# Redesigning a minibinder against a Cytophagales HEPN domain-containing protein

Target sequence: MYDQKVNTTFDQADELFRIAQEELCKPEEDVVPYMVCRNAFKSVNKYLTAFLLKHGMDIHASMSLEVLLDACRQIDPAFNELNLNLLYSTGEKEDVWMDMGTVNEYIALAKQTRQMVGQEE

Starting binder: MSELSEEERRRLVRETRKKLIARAFILVDEMLPLRPDISAEEVYEFIRENFPEIIRGFGGHLSPEEAAEVLEEFERHGPRLVERLRRYIRRQRR

This is the structural model for those sequences.
């Protein structure tokens, strides 16, 4: 049951990341930046959640991404190398949605987060 | 005034349409926790029905002709957007 919940959460993160990647693979004129950034953001949240669940943490829906990352760092200092500041302050502004540089950074952070969480195995 | 090149005007129309599409997905993300049964069609129609207010919220200064072009382009791709919204809603519930 517990391992199933961890695996399910990680698979949900993967699906969200896949949605973001599928959008980014479209021709640039067809890409909707919101779709990329929001789903990448959600995937990072779910990856960190899966890591914390694996280590027995209680996860509340109200926990911010910053709180989740801090908790991950308490368990594994490798997470000090993960810098999610971009995700804390810009995810809701429509101007962010039109900047392809920011879009690519969101994807890179989701990929890095996935790699760190998956390496624990 | 007529300071925008045709290329710049096309870009403005395209970017504004992308913001409308983004608004539709934002609406889905905001409404699913409150109304799990919300449909893609309801979301699309809300954007269409409130187009002037939504466009004004973007802070741009579209001429009436530019706004009409944005709406025309948005509606021309409406069936595709509805299908994208339907698929998105389904995947969020997984």
């Amino acid at each position: 049951m517990y391992d199933q919940k961890v695996n399910t959460t990680f698979d949900q993160a993967d699906e969200l990341f896949r949605i973001a990647q599928e959008e980014l693979c479209k021709p640039e004129e067809d890409v909707v930046p919101y779709m990329v950034c929001r789903n990448a953001f959600k995937s990072v949240n779910k990856y960190l959640t899966a890591f914390l669940l694996k280590h027995g943490m209680d996860i509340h829906a109200s926990m911010s991404l910053e709180v989740l990352l801090d908790a991950c760092r308490q368990i594994d200092p490798a997470f000090n190398e993960l810098n999610l500041n971009l995700l804390y302050s810009t995810g809701e502004k429509e101007d962010v949605w039109m900047d392809m540089g920011t879009v690519n950074e969101y994807i890179a952070l989701a990929k890095q987060t996935r790699q760190m969480v998956g390496q624990e195995e | 005034m007529s300071e925008l090149s045709e290329e710049e005007r096309r870009r403005l129309v395209r970017e504004t349409r992308k913001k409308l599409i983004a608004r539709a997905f934002i609406l889905v993300d905001e409404m699913l926790p409150l109304r799990p049964d919300i449909s893609a069609e309801e979301v699309y129609e809300f954007i269409r029905e409130n187009f002037p207010e939504i466009i004004r919220g973007f802070g741009g200064h579209l001429s009436p002709e530019e706004a009409a072009e944005v709406l025309e382009e948005f509606e021309r791709h409406g069936p595709r957007l509805v299908e994208r919204l339907r698929r998105y809603i389904r995947r969020q519930r997984r």

All structures and binding effects here are model predictions, and experiments might show otherwise.

## F25S, D29S and F58G

In the binder, F25 on helix 1 lay against target M35, while D29 hydrogen-bonded to target Y34 and formed salt bridges with R38 and K42. F58, on helix 2, grazed target E94. Introducing F25S, D29S and F58G greatly decreased predicted affinity. The variant could not be placed reliably on the target, perhaps because serine supplied neither the ring's nonpolar surface nor the carboxylate's charge.

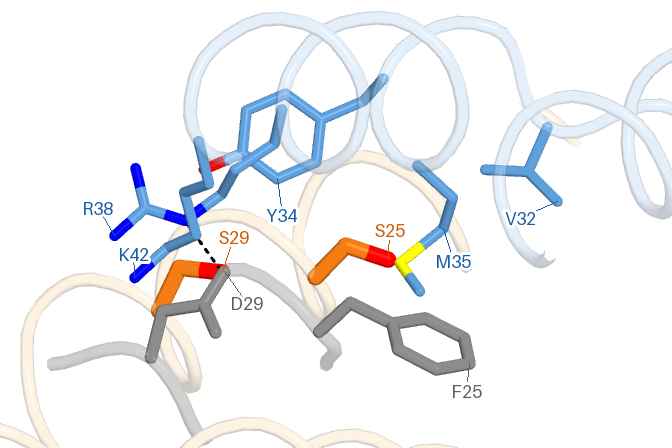
D29S and F25S near target Y34, M35, R38 and K42, with old side chains gray, new ones orange and target residues blue. Throughout, dashed lines are the polar contacts of just the one model drawn; only those that persist from model to model count as bonds in the text.

## R14L, D29E and S39T

Binder R14, on helix 1, brushed target E29; D29 held target Y34, R38 and K42; and S39, in a loop, made no lasting contact. Swapping in R14L, D29E and S39T was predicted to give a stronger binder, which became the incumbent, the best design so far.

L14 and T39 behaved like their predecessors. The new glutamate kept both salt bridges but lost the bond to Y34, and binder Y88 gained a hydrogen bond to target N39. The longer acid may have suited the basic patch, though no mutation was isolated.

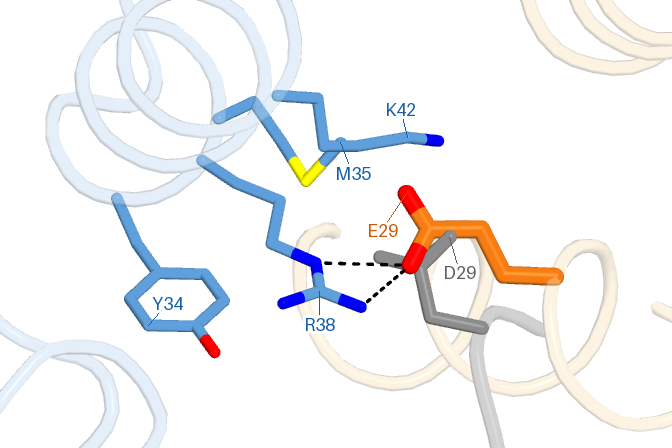
D29E with target Y34, M35, R38 and K42.

## R17K and A22D

On binder helix 1, R17 lightly touched target E29 and A22 rested on target Y34. Relative to the incumbent, R17K with A22D sharply reduced modelled binding. No dependable pose emerged. Pressing a charged aspartate against an aromatic ring would probably be costly, and the lysine may also have contributed.

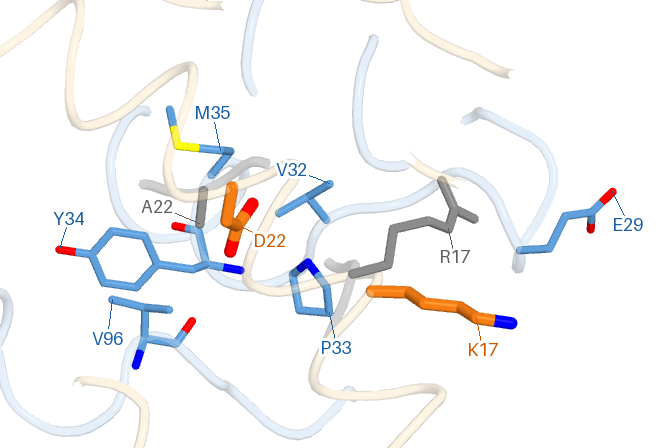
A22D and R17K, laid onto the earlier pose, near target E29, V32, P33 and Y34.

## Y88F and Q92E

On binder helix 3, Y88 contacted target M35 and hydrogen-bonded to N39, while Q92 hydrogen-bonded to target K42. The predicted effect of Y88F and Q92E was favorable, and both passed into the incumbent.

F88 lay against target M35 and R38, and E92 formed a salt bridge with R38. Binder E29 regained the bond to target Y34 but released K42; binder I26 reached target E94; and binder R91 lost its salt bridge to target E22. The hydroxyl was apparently dispensable, and gathering a ring and two acids around R38 may have outweighed the losses.

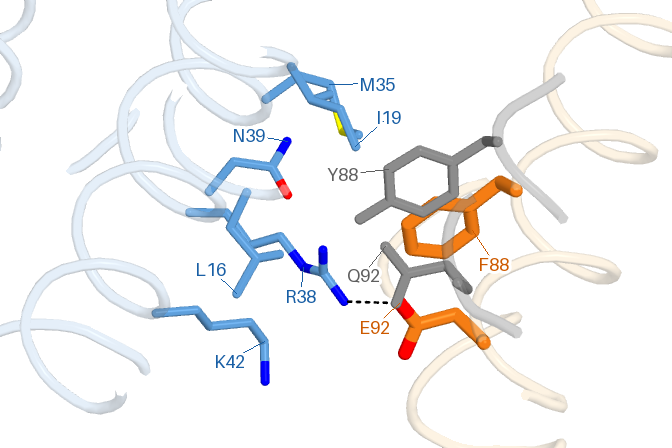
Y88F and Q92E with target M35, R38, N39 and K42.

## R17S, R23A and R84K

Binder R17 now hydrogen-bonded to the backbone of target E29. R23, on helix 1, paired with target E94, and R84, on helix 3, paired with target E23 close to the like-charged K26. Introducing R17S, R23A and R84K lowered computed affinity severely. The binding mode became uncertain, plausibly because three polar links were disturbed at once.

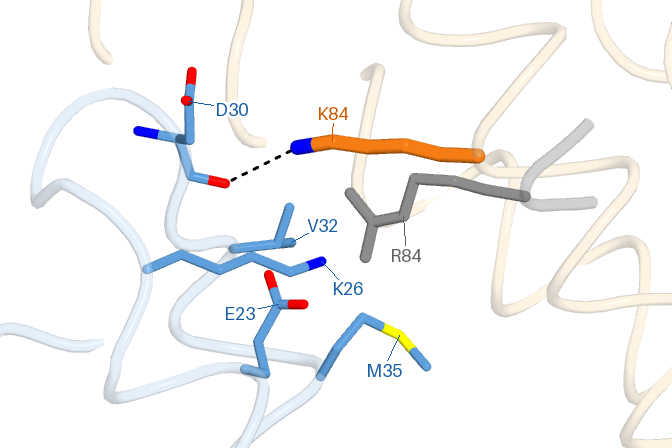
R84K near target E23, K26 and D30.

## K18R and F88K

Binder K18, on helix 1, hydrogen-bonded to the backbone of target E28 and V31 and leaned on E29 and V31. Binder F88 covered target M35 and R38. Swapping in K18R and F88K left a far weaker binder in the prediction, with no trustworthy pose. Arginine's broad tip may have fitted poorly among the backbone carbonyls, and K88 would have set a positive charge beside R38.

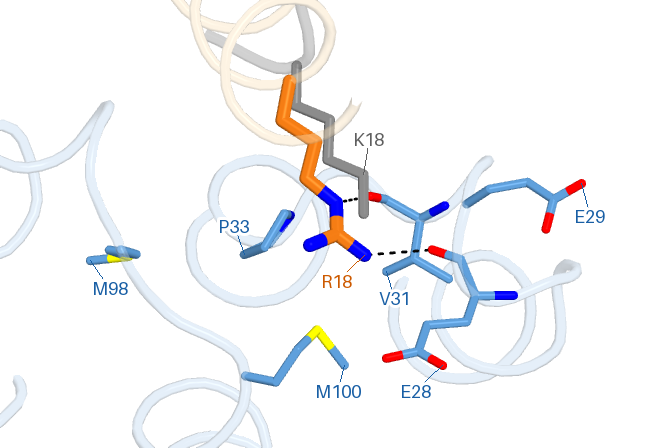
K18R with target E28, E29, V31 and P33.

## F58N, R91M and E92D

Binder F58 skimmed target E94, R91 on helix 3 lay against target I19, and E92 paired with target R38. Together, F58N, R91M and E92D reduced modelled binding.

N58 and D92 made no persistent contact and M91 only grazed target E15, although binder K18 gained contact with target M98. Aspartate was probably too short to reach R38, and the lost packing on I19 may have added to the cost.

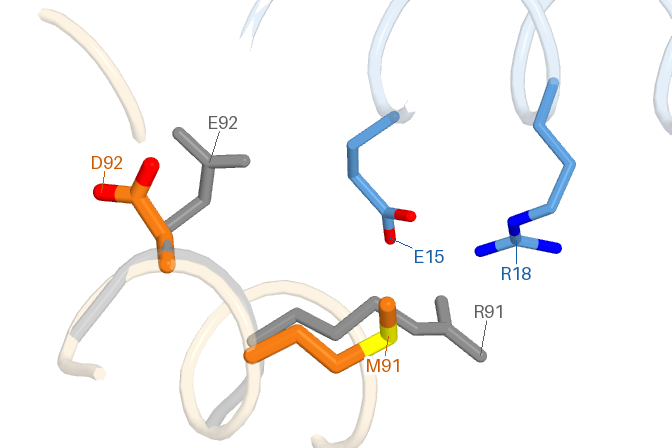
R91M and E92D near target E15 and R18, with the old binder laid onto the new pose.

## R17Y and F88L

Binder R17 bonded to the backbone of target E29, and F88 spanned target M35 and R38. The computed effect of R17Y and F88L was strongly detrimental. Y17 found no stable partner, L88 kept only a glancing contact with R38, and binder K18 stopped leaning on target E29. Leucine's failure to cover M35 suggested that nonpolar character could not replace a broad ring.

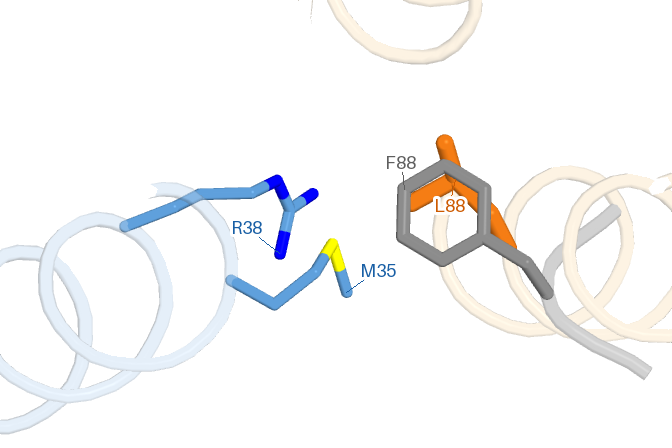
F88L with target M35 and R38.

## R23K and R84K

Binder R23 and R84 formed salt bridges with target E94 and E23, respectively. Introducing R23K and R84K decreased predicted affinity. Both bridges vanished, while K84 remained near the positive target K26. Since charge was conserved, arginine's greater reach and multiple hydrogen-bond donors were probably what mattered.

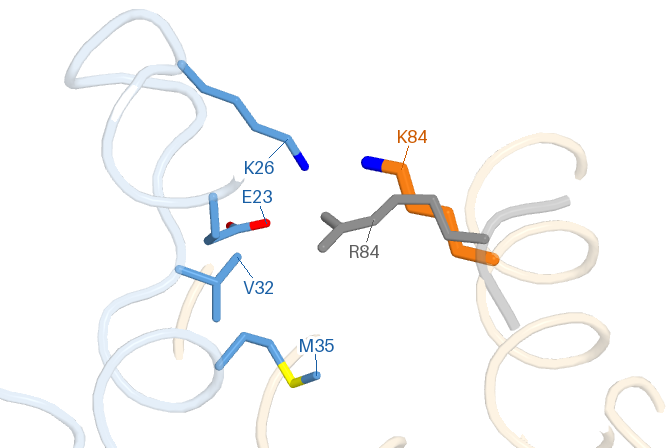
R84K with target E23, K26, V32 and M35.

## R17L and L27Y

On binder helix 1, R17 held the backbone of target E29, whereas L27 had no regular target contact. Swapping in R17L and L27Y was expected to weaken binding greatly. The model settled on no convincing pose. Leucine could not supply arginine's hydrogen bond, although Y27 might also have disturbed the binder's fold.

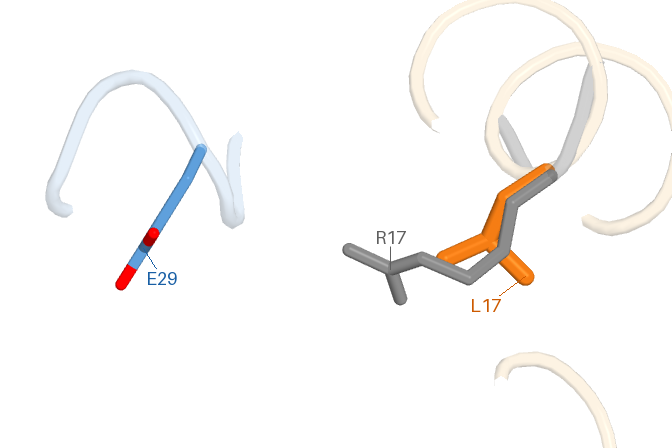
R17L, laid onto the earlier pose, beside target E29.

## R17G and F88L

Binder R17 engaged the backbone of target E29, and F88 met target M35 and R38. Against the incumbent, R17G with F88L reduced modelled binding steeply, leaving the pose unresolved. Glycine removed the hydrogen-bonding side chain and may have loosened helix 1, while leucine again took away the ring.

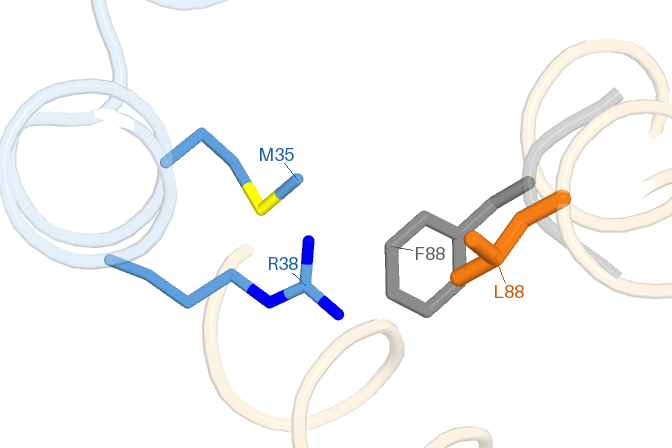
F88L, laid onto the earlier pose, with target M35 and R38.

## R23A, E29A and R91K

Binder R23 paired with target E94, binder E29 linked target Y34 and R38, and binder R91 rested on target I19. The predicted effect of R23A, E29A and R91K was highly detrimental. No reliable complex was obtained, likely because the alanines could sustain neither the salt bridges nor the hydrogen bond.

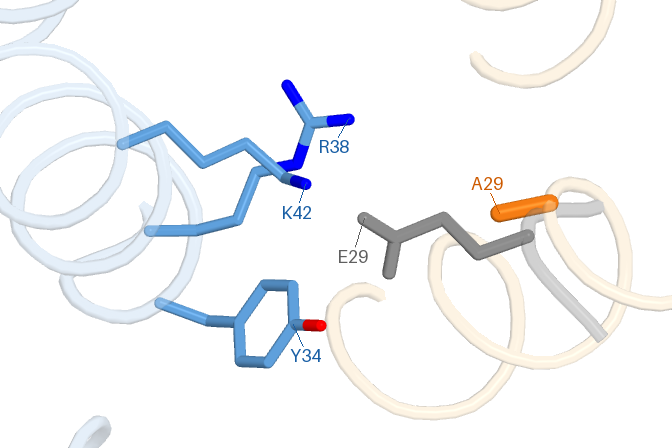
E29A, laid onto the earlier pose, with target Y34, R38 and K42.

## A22W, I26Y and F58S

Binder A22 and I26 both sat against target Y34, with I26 also touching E94, which binder F58 brushed. Introducing A22W, I26Y and F58S caused a large fall in computed affinity. The variant had no well-defined placement, suggesting that there was too little room for two large rings beside Y34.

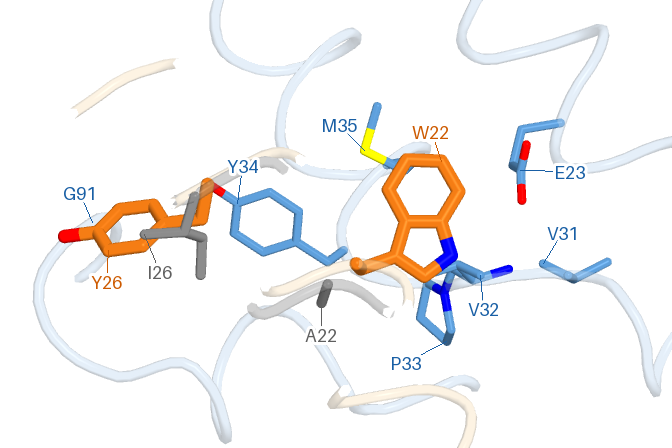
A22W and I26Y, laid onto the earlier pose, near target V32, P33, Y34 and M35.

## K19R and F58W

Binder K19, on helix 1, lay against target M98, and F58 just reached target E94. Swapping in K19R and F58W gave a predicted binder about as good as the incumbent, which was retained. R19 brushed target E94, D95, V96 and M98, W58 made no steady contact, and binder I26 lost E94. These contacts appeared to be peripheral and tolerant of change.

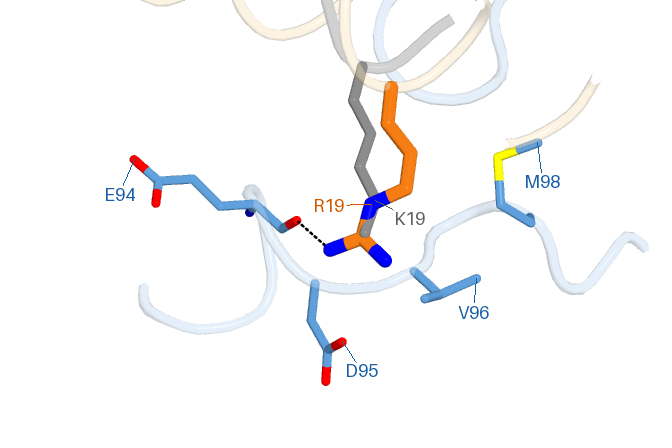
K19R with target E94, D95, V96 and M98.

## R17Y, R84Y and F88H

Binder R17 bonded to the backbone of target E29, R84 paired with target E23, and F88 covered target M35 and R38. The combination of R17Y, R84Y and F88H reduced modelled binding.

Y17 was disengaged, Y84 hydrogen-bonded to E23, and H88 only skimmed M35 and R38. Binder E29 gained packing against R38, while binder K18 lost its packing against target V31. The smaller, polar histidine probably covered M35 poorly. The contacts did not clearly explain why this variant suffered less than R17Y with F88L.

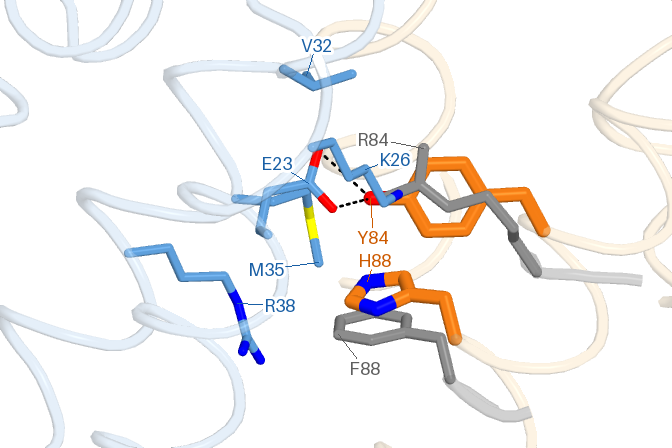
R84Y and F88H with target E23, K26, M35 and R38.

## M31Q and H77R

Neither binder M31, on helix 1, nor H77, on helix 3, touched the target consistently. The predicted effect of M31Q and H77R was favorable, and the variant became the incumbent. Q31 still made no lasting contact, but R77 formed a salt bridge with target D30. Recruiting this acid was the likeliest reason, although the mutations were not tested apart.

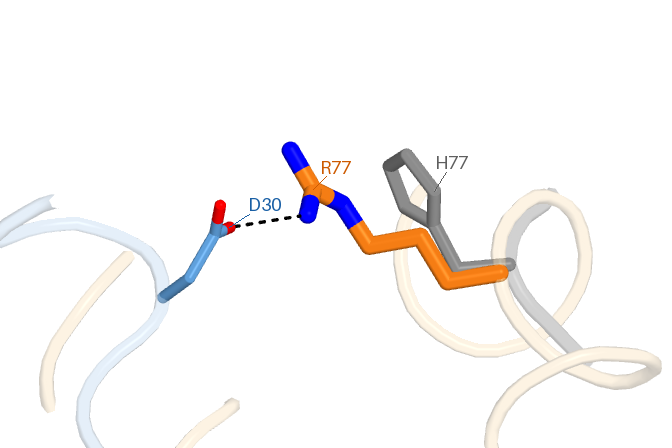
H77R beside target D30.

## The resulting design

This last variant was the best overall, carrying R14L, D29E, M31Q, S39T, H77R, Y88F and Q92E. It was predicted to bind far better than the starting design, through a confidently modelled interface.

Final binder: MSELSEEERRRLVLETRKKLIARAFILVEEQLPLRPDITAEEVYEFIRENFPEIIRGFGGHLSPEEAAEVLEEFERRGPRLVERLRRFIRRERR

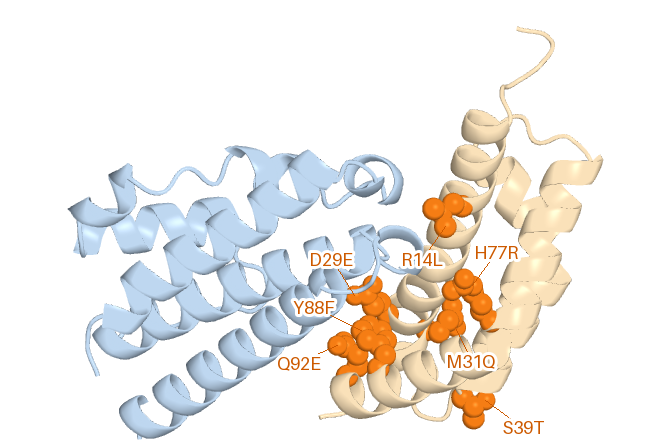
The whole final complex, with the target pale blue, the binder pale orange and side chains that differ from the start as orange spheres.

## What the target asks of a binder

Because mutations always came in groups, the preference at each position remained an inference. The predictions favored a nonpolar center built from binder helices 1 and 3: I21 on target V32, a small A22 and an aliphatic I26 on target Y34, and phenylalanines at 25 and 88 on target M35. Binder K19 and R91 added packing on target M98 and I19.

Around this center, the predictions favored long, complementary charges. Glutamates at binder 29 and 92 met target R38, and arginines at binder 23, 77 and 84 met target E94, D30 and E23. Binder R17 and K18 held the target backbone at E28, E29 and V31.

The changes to avoid, by the same predictions, were bulk or charge against target Y34, replacement of binder R17 or K18, smaller or charged residues in place of binder F25 and F88, and shortening of the side chains that formed salt bridges, even when their charge was preserved.